Q: What is the target, and where does the binder sit?

A: It is a PpiC domain-containing protein from Nitratifractor sp., possibly just one domain of it. A 67-residue, three-helix minibinder lies across a site of loops and strands bordered by helices. All structures and binding effects here come from computation, not experiment.

Q: These are the starting sequences.

Target: MFKAPEQVHARHILVKSEKEAKEIIDALKALKGDKLKAKFVELAKAKSTGPSGPKGGDLGYFGKGQMVKEFQDAAFALKNGELTTAPVKTQFGYHIIFVEDKKPAGVAPFEQVKKSIMAKMRQEQFKKVVDDAINKEKASVKVSNSLESSDSNTTK

Binder: SRSERRKIVLRILARAMKKMKEKGASPESSRLFYDFYVKLRNKKEMDEEDLRAFLFLMADFKGALDD

Backbone model:
Amino acid sequence: MFKAPEQVHARHILVKSEKEAKEIIDALKALKGDKLKAKFVELAKAKSTGPSGPKGGDLGYFGKGQMVKEFQDAAFALKNGELTTAPVKTQFGYHIIFVEDKKPAGVAPFEQVKKSIMAKMRQEQFKKVVDDAINKEKASVKVSNSLESSDSNTTK
Amino acid sequence: SRSERRKIVLRILARAMKKMKEKGASPESSRLFYDFYVKLRNKKEMDEEDLRAFLFLMADFKGALDD
């Protein structure tokens, strides 16, 4: 049994205008369950400006502190199967957010926490890339990473 | 330091945009990354909100650090 932080699995549609975001919400608000998810995925592929759009806006699981504040607050306020009732403005534009699954904080079997552990490891990987590059810059030496995909991301 | 973090994040974003182009990302998606890159380039340092924005973009483009 492992202690797990609160996590949400969400999708989003990102558009440039509040009007377009409201129109998308209006198209979705009467739908429920599988029909809502299917239409959300369709509209994300058709209209989202984010690179997740072709994959139905899927962001995977994330915890608090891993997304911009406005997006986080809106996503964690939703229940399973709900979408935002008003556009969510961030520096990137206007979002419509749909929550597929919400895992509360608590103690859970490893299989239930595996995804949140992997998501945290992914975030630590990004942080490690940044920290490693800082350390190399302090040494004033351009040191290549030691492995095949030892791209400049891990050094800078 | 927050200034050093900014420089490193800028390098990561530049690499991600190159990968987006290689993978045929839409102009809108590429512009999303570019606008954030320019915003950070014009600042002296990253704050916590900038870090969260960066993490959001990495989640939205899951291939950002792929080879």

Each design mutates the parent, the best binder so far. Binder Phe56, in helix 3, packs against target His12, Met67, Phe71, Phe92 and His95. What is your best estimate of whether F56M strengthens, weakens or preserves binding?

A: Strengthens, by this estimate, and F56M is carried forward. Met56 keeps target Met67, Phe71 and Phe92, trades the histidines for Val68, and makes a backbone hydrogen bond with Gln66, though binder Asp60 loses one with target Ser52. A flexible chain may fit this hydrophobic pocket better than a rigid ring.

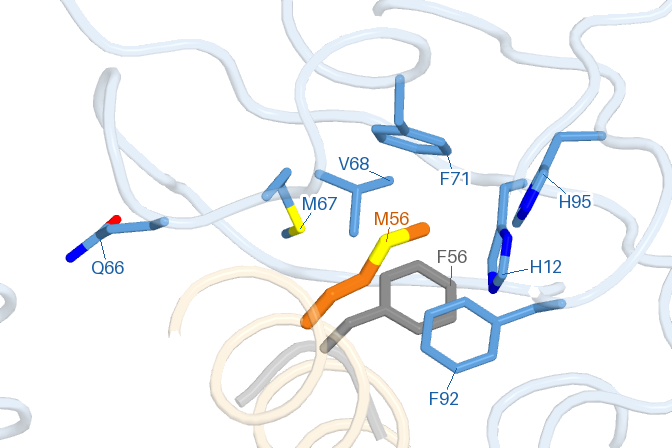
F56M beside target Met67, Val68, Phe71 and Phe92, with the old side chain gray, the new one orange and target residues blue. Throughout, dashed lines are the polar contacts of just the one model drawn; a bond that most other predictions lack is treated as absent in the text.

Q: Binder Glu28 in helix 2 rests on target Thr49. In helix 3, Phe54 has no lasting contact and Gly63 grazes target Lys55 and Asp58. Is E28D+F54L+G63S bad news for binding?

A: No, the prediction is neutral, so the parent stays. Asp28 adds a salt bridge to target Lys16, Ser63 hydrogen-bonds to the target Asp58 backbone, and Leu54 stays free. Exposed polar bonds may only replace bonds to water.

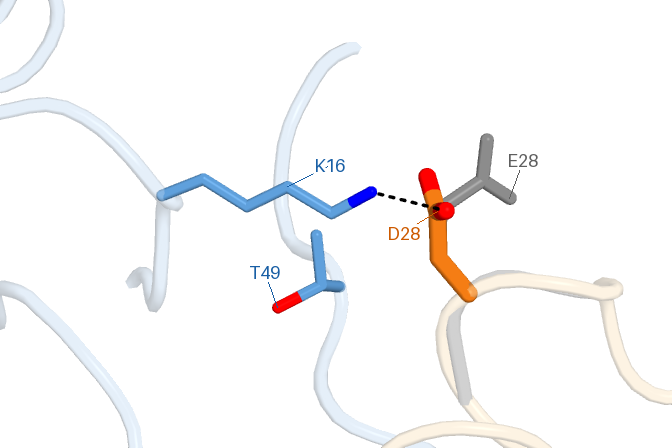
E28D with target Lys16 and Thr49, the old binder overlaid on the new pose.

Q: In helix 1, binder Ile8 and Ile12 contact target Val130 and Phe126 respectively, while binder loop residue Asp66 forms a salt bridge with target Lys55. Is I8Y+I12A+D66L predicted to be the better binder?

A: Yes, predicted better, and it becomes the parent, retaining F56M. The binder repositions, Tyr8 and Ala12 hold no steady contacts, and Leu66 only brushes target Lys55. The contacts don't explain the gain, and no single mutation can be credited.

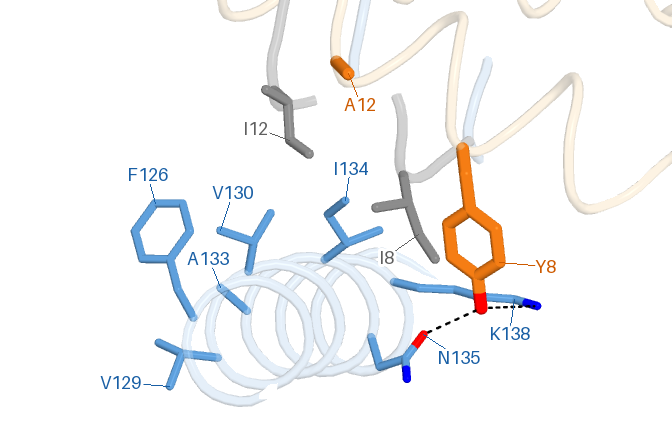
I8Y+I12A near target Phe126, Val130 and Ile134.

Q: Binder Leu32 packs against target Leu14 and Phe92, and binder Ala53 against Phe92. Binder Asp60 hydrogen-bonds to target His12 and Ser52. Gain, loss or no change from L32I+A53I+D60E?

A: A large predicted loss. Glu60 keeps those bonds, but Ile32 loses target Leu14, and Ile53 extends to target Gln91. Binder Ser29, Phe36 and Lys39 lose contacts with target Thr49, Phe92 and Gln91 respectively. Branched side chains may crowd Phe92 and displace helix 2.

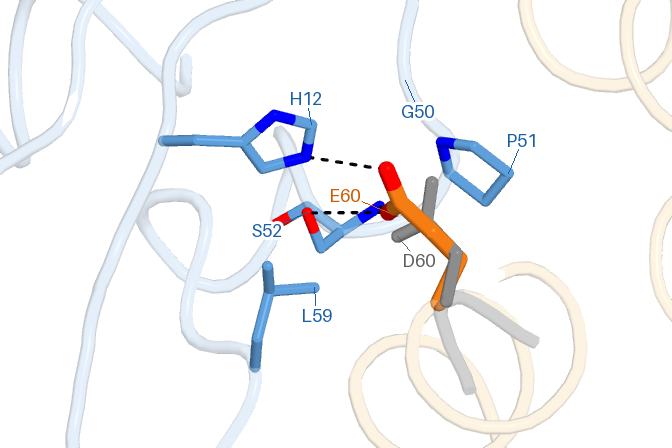
D60E among target His12, Pro51, Ser52 and Leu59.

Q: Would L32H alone, replacing that leucine against target Leu14 and Phe92, strengthen, weaken or preserve binding?

A: Weaken it, by this estimate. His32 keeps target Leu14 and hydrogen-bonds to Thr49, but both it and binder Phe36 lose target Phe92. The polar bond apparently cannot repay the lost hydrophobic packing.

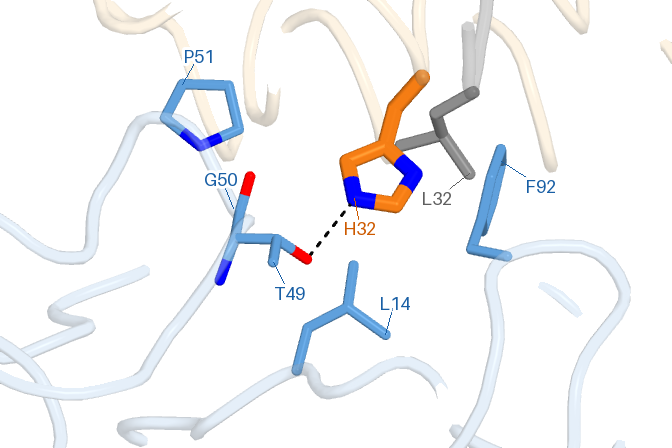
L32H with target Leu14, Thr49 and Phe92.

Q: Binder Lys39 hydrogen-bonds to target Gln91, and binder Arg41 is free. Binder Glu49, opening helix 3, touches target Val68 and bonds to the Lys69 backbone, close to the like-charged Glu70. Is K39L+R41K+E49K bad news?

A: Yes, predicted binding suffers. Leu39 and Lys49 merely skim target Gln91, and Lys41 skims Ser149. Losing two hydrogen bonds and the Val68 packing probably outweighs any relief from repulsion.

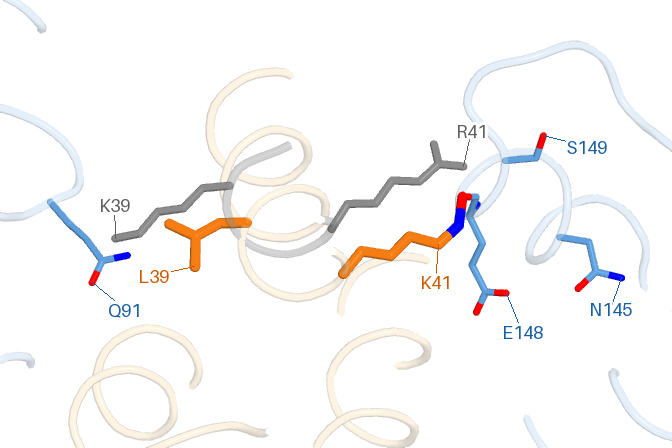
R41K+K39L near target Gln91 and Ser149.

Q: Binder Glu4 pairs with target Lys138, binder Leu57 leans on target Phe92, and binder Ala59 grazes target Leu59 and Met67. Is E4Q+L57M+A59M predicted to bind better?

A: No, predicted worse. Met57 keeps target Phe92 and Met59 reaches target Phe62 and Met67, but the salt bridge goes and binder Phe36 leaves Phe92. Disturbed packing around that ring may be responsible.

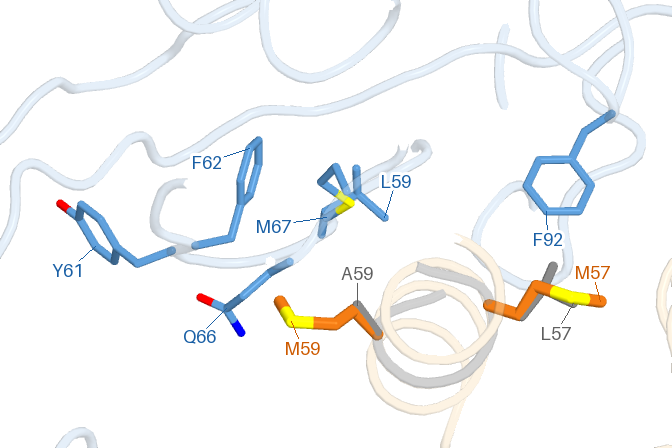
A59M+L57M with target Phe62, Met67 and Phe92, the old binder overlaid on the new pose.

Q: In helix 1, binder Arg11 brushes target Ile134 and Lys18 has no partner. Binder Glu49 holds target Val68 and the Lys69 backbone. Gain, loss or no change from R11L+K18H+E49Y?

A: A predicted loss. Leu11 packs against target Ile134, His18 stays free, and Tyr49 touches target Val68 and hydrogen-bonds to Glu70. The bond to the Lys69 backbone disappears again, which may matter more than these additions.

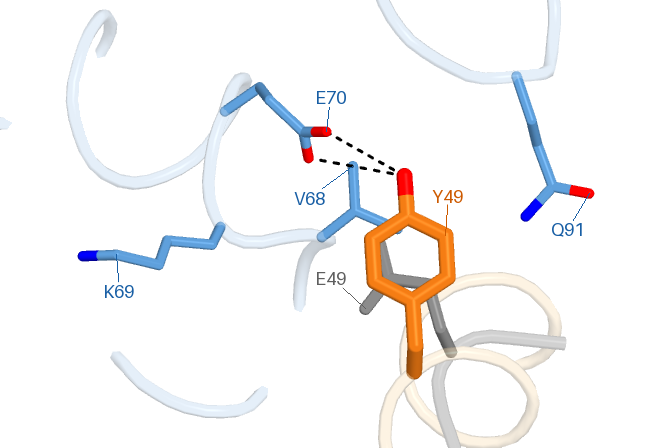
E49Y beside target Val68, Lys69 and Glu70.

Q: Binder Lys62, late in helix 3, has no stable target contact. What is your estimate for K62R?

A: It preserves binding, by this estimate, and the parent stays. Arg62 keeps the charge and likewise finds no partner.

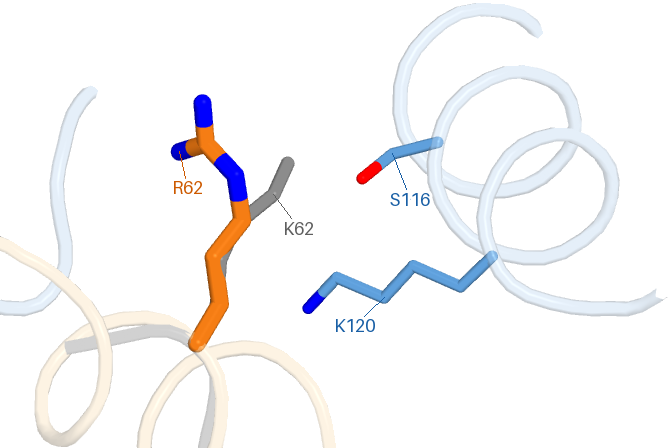
K62R near target Ser116 and Lys120, the old binder overlaid on the new pose.

Q: Is E28A, trimming the binder glutamate that lies against target Thr49, bad news?

A: No, it is predicted to be neutral and is not kept. Ala28 still touches target Thr49, suggesting that neither length nor charge matters much here.

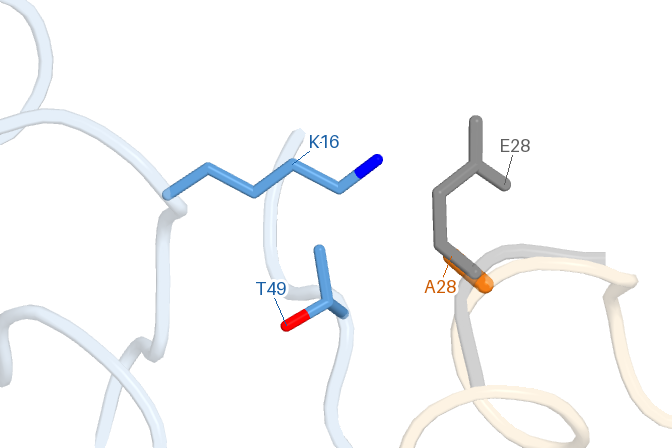
E28A beside target Lys16 and Thr49.

Q: Binder Leu66 just reaches target Lys55. Is L66M predicted to be the better binder?

A: No, predicted comparable, so Leu66 remains. Met66 has no lasting contact, and this tail position probably contributes little directly.

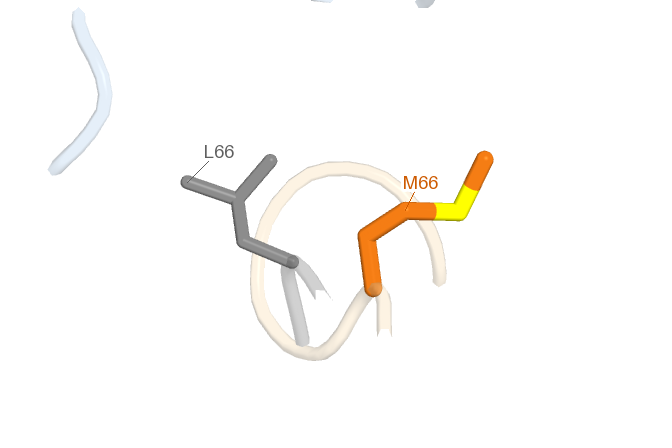
L66M, with the old binder overlaid on the new pose and no target residue close enough to draw.

Q: Binder Lys7 grazes target Ser144, while binder Met20 and Ala53 pack against target Pro51 and Phe92 respectively. Gain, loss or no change from K7N+M20A+A53V?

A: A large predicted loss. Asn7 and Ala20 make no steady contact, and Val53 touches target Gln91 as well as Phe92. As in the Ile53 design, binder Phe36 and Lys39 lose their partners. That suggests crowding at 53, though uncovering target Pro51 could also hurt.

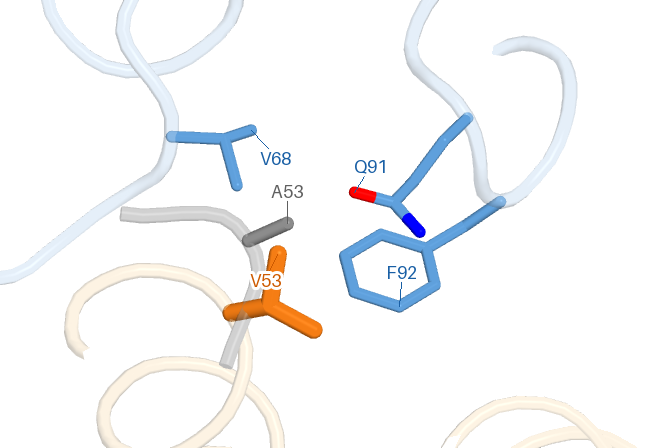
A53V with target Val68, Gln91 and Phe92.

Q: Binder Glu4 has that salt bridge to target Lys138. Would E4F strengthen, weaken or preserve binding?

A: Preserve it, by this estimate, with the parent unchanged. Phe4 finds no partner, so the bridge looks dispensable. That points toward L57M or A59M in the earlier loss involving E4Q.

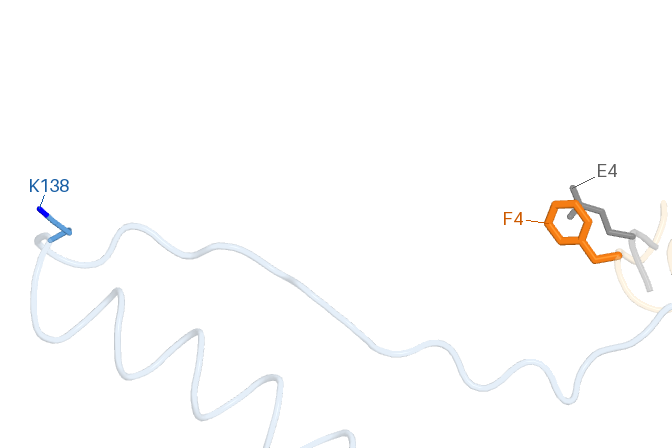
E4F near target Lys138.

Q: Binder Lys18 is free, binder Arg52 lies along target Gly65 and Met67, and binder Ala53 meets target Phe92. Is K18A+R52Q+A53G bad news?

A: Yes, binding is predicted to drop. Ala18 stays free, Gln52 moves to target Val68, Gly53 hardly reaches target Phe92, and binder Glu49 loses its contacts. Glycine may underfill the space and loosen the helix, though its effect is not isolated.

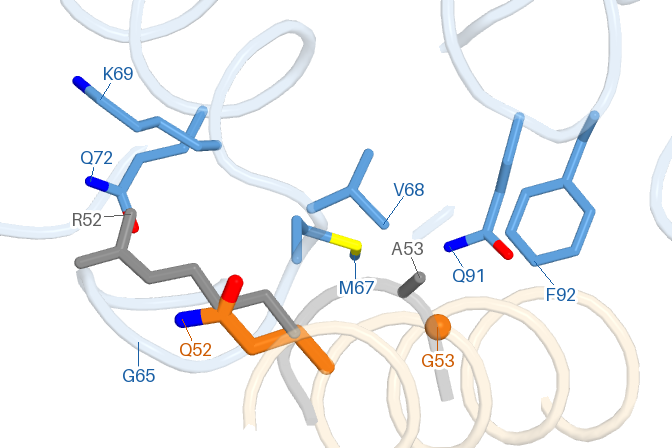
R52Q+A53G near target Gly65, Met67, Val68 and Phe92.

Q: Binder Tyr8 has no steady partner, while binder Phe36 and Leu55 rest on target Phe92 and Gln66 respectively. Is Y8F+F36M+L55A predicted to bind better?

A: No, predicted worse. Phe8 stays free and Met36 keeps target Phe92, but Ala55 scarcely reaches target Gln66, and binder Glu49 loses its bond to target Lys69. Thinner packing at 36 or 55 is a plausible cause.

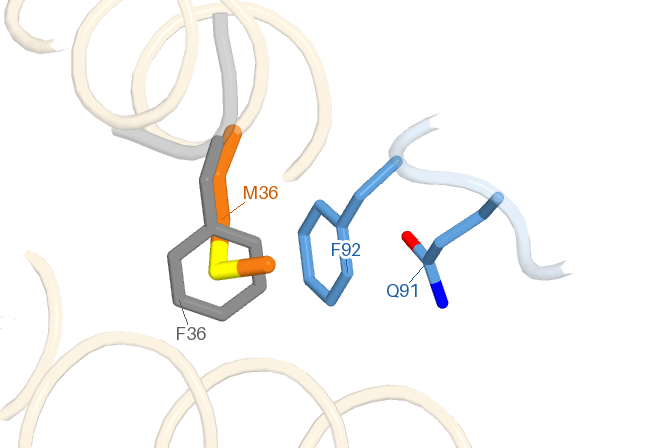
F36M beside target Gln91 and Phe92.

Q: Binder Arg11 brushes target Ile134, binder Met56 fills the pocket of target Met67, Val68, Phe71 and Phe92, and binder Ala64 sits on target Pro51. Gain, loss or no change from R11L+M56I+A64K?

A: A large predicted loss. Leu11 finds target Met121 and Val130, but Ile56 misses target Phe92 and Lys64 leaves Pro51. Isoleucine may lack methionine's reach, and lysine may be too long and polar for the proline surface.

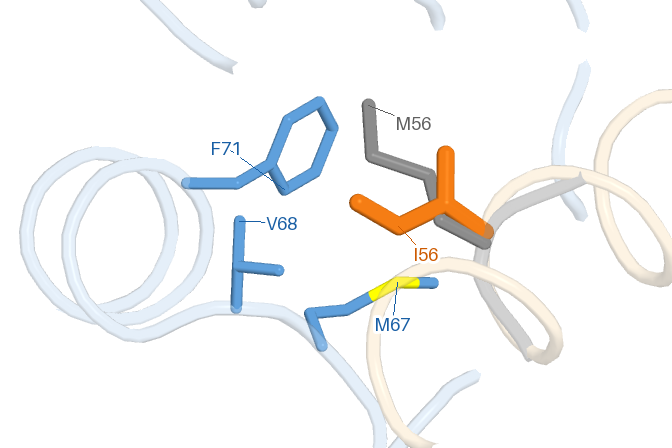
M56I with target Met67, Val68 and Phe71, the old binder overlaid on the new pose.

Q: Binder Phe33 and Ala64 both contact target Pro51, and binder Arg11 skims target Ile134. What is your estimate for R11H+F33V+A64V?

A: It greatly weakens binding, by this estimate. His11 and Val33 hold no contacts, and Val64 only grazes target Pro51. Losing cover over that nonpolar ring is the likeliest explanation.

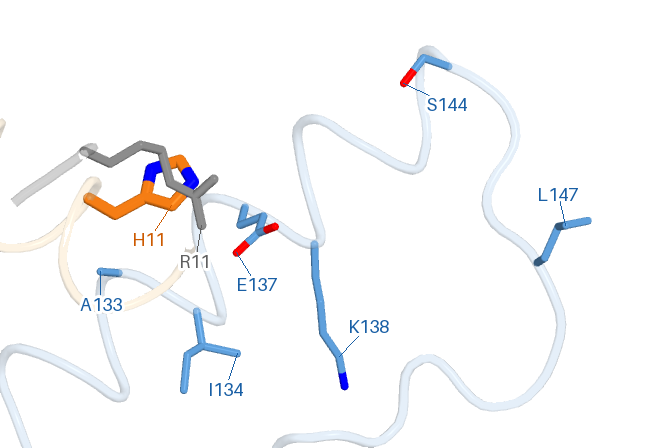
R11H near target Ile134, Lys138 and Ser144.

Q: Binder Arg15, in helix 1, has no lasting target contact. Is R15M bad news?

A: Yes, predicted binding suffers. The binder moves, but Met15 has no partner either, so the contacts leave this unexplained.

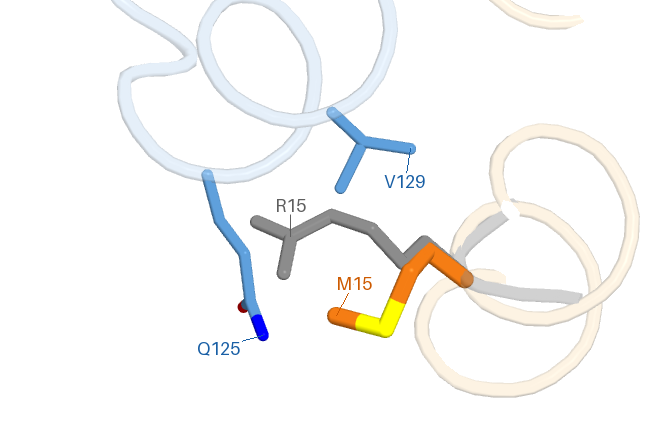
R15M near target Gln125 and Val129, the old binder overlaid on the new pose.

Q: Is R11S, alone replacing the binder arginine that brushes target Ile134, predicted to bind better?

A: No, predicted comparable, and it is not kept. Ser11 makes no steady contact. Arginine seems unnecessary here, hinting that the losses with Leu11 and His11 owe more to their accompanying mutations.

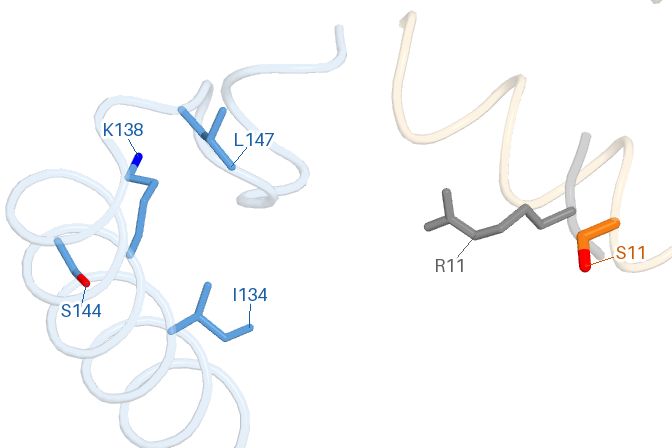
R11S near target Ile134, Lys138 and Ser144.

Q: Which design is best overall?

A: The one carrying I8Y+I12A+F56M+D66L. It is predicted to bind far better than the start, with a confidently modelled interface.

Its sequence: SRSERRKYVLRALARAMKKMKEKGASPESSRLFYDFYVKLRNKKEMDEEDLRAFLMLMADFKGALLD

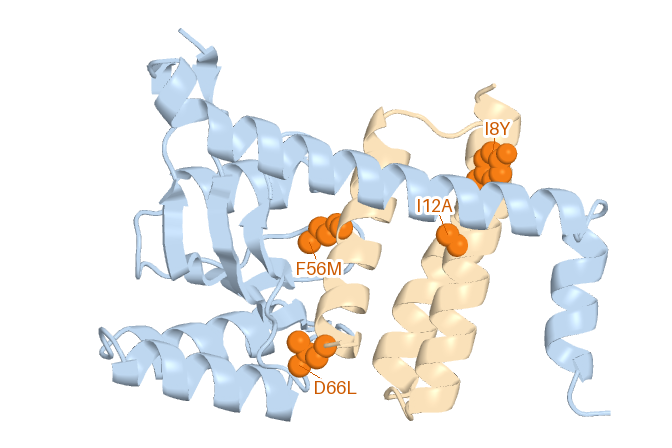
The final complex, with the target pale blue, the binder pale orange and side chains that differ from the start as orange spheres.

Q: What does this target want from a binder?

A: The predictions favor close hydrophobic packing, mainly from helices 2 and 3. Flexible binder Met56 suits the pocket of target Met67, Val68, Phe71 and Phe92. Binder Leu32, Phe36, Leu57 and small Ala53 surround target Phe92, while binder Met20, Phe33 and small Ala64 cover target Pro51.

The best design also keeps hydrogen bonds from binder Ser29 to target Thr49, Lys39 to Gln91, Glu49 to the Lys69 backbone, and Asp60 to His12 and Ser52. Binder positions 4, 11, 28, 62 and 66 tolerate some change.

The predictions disfavor histidine at 32 and methionine in place of Arg15. On less certain evidence from combined mutations, they also disfavor branched residues or glycine at 53, isoleucine at 56, larger residues at 64, and shrinking Met20 or Phe33. Extra contacts at the edge do not appear to make up for looser packing on target Phe92 and Pro51.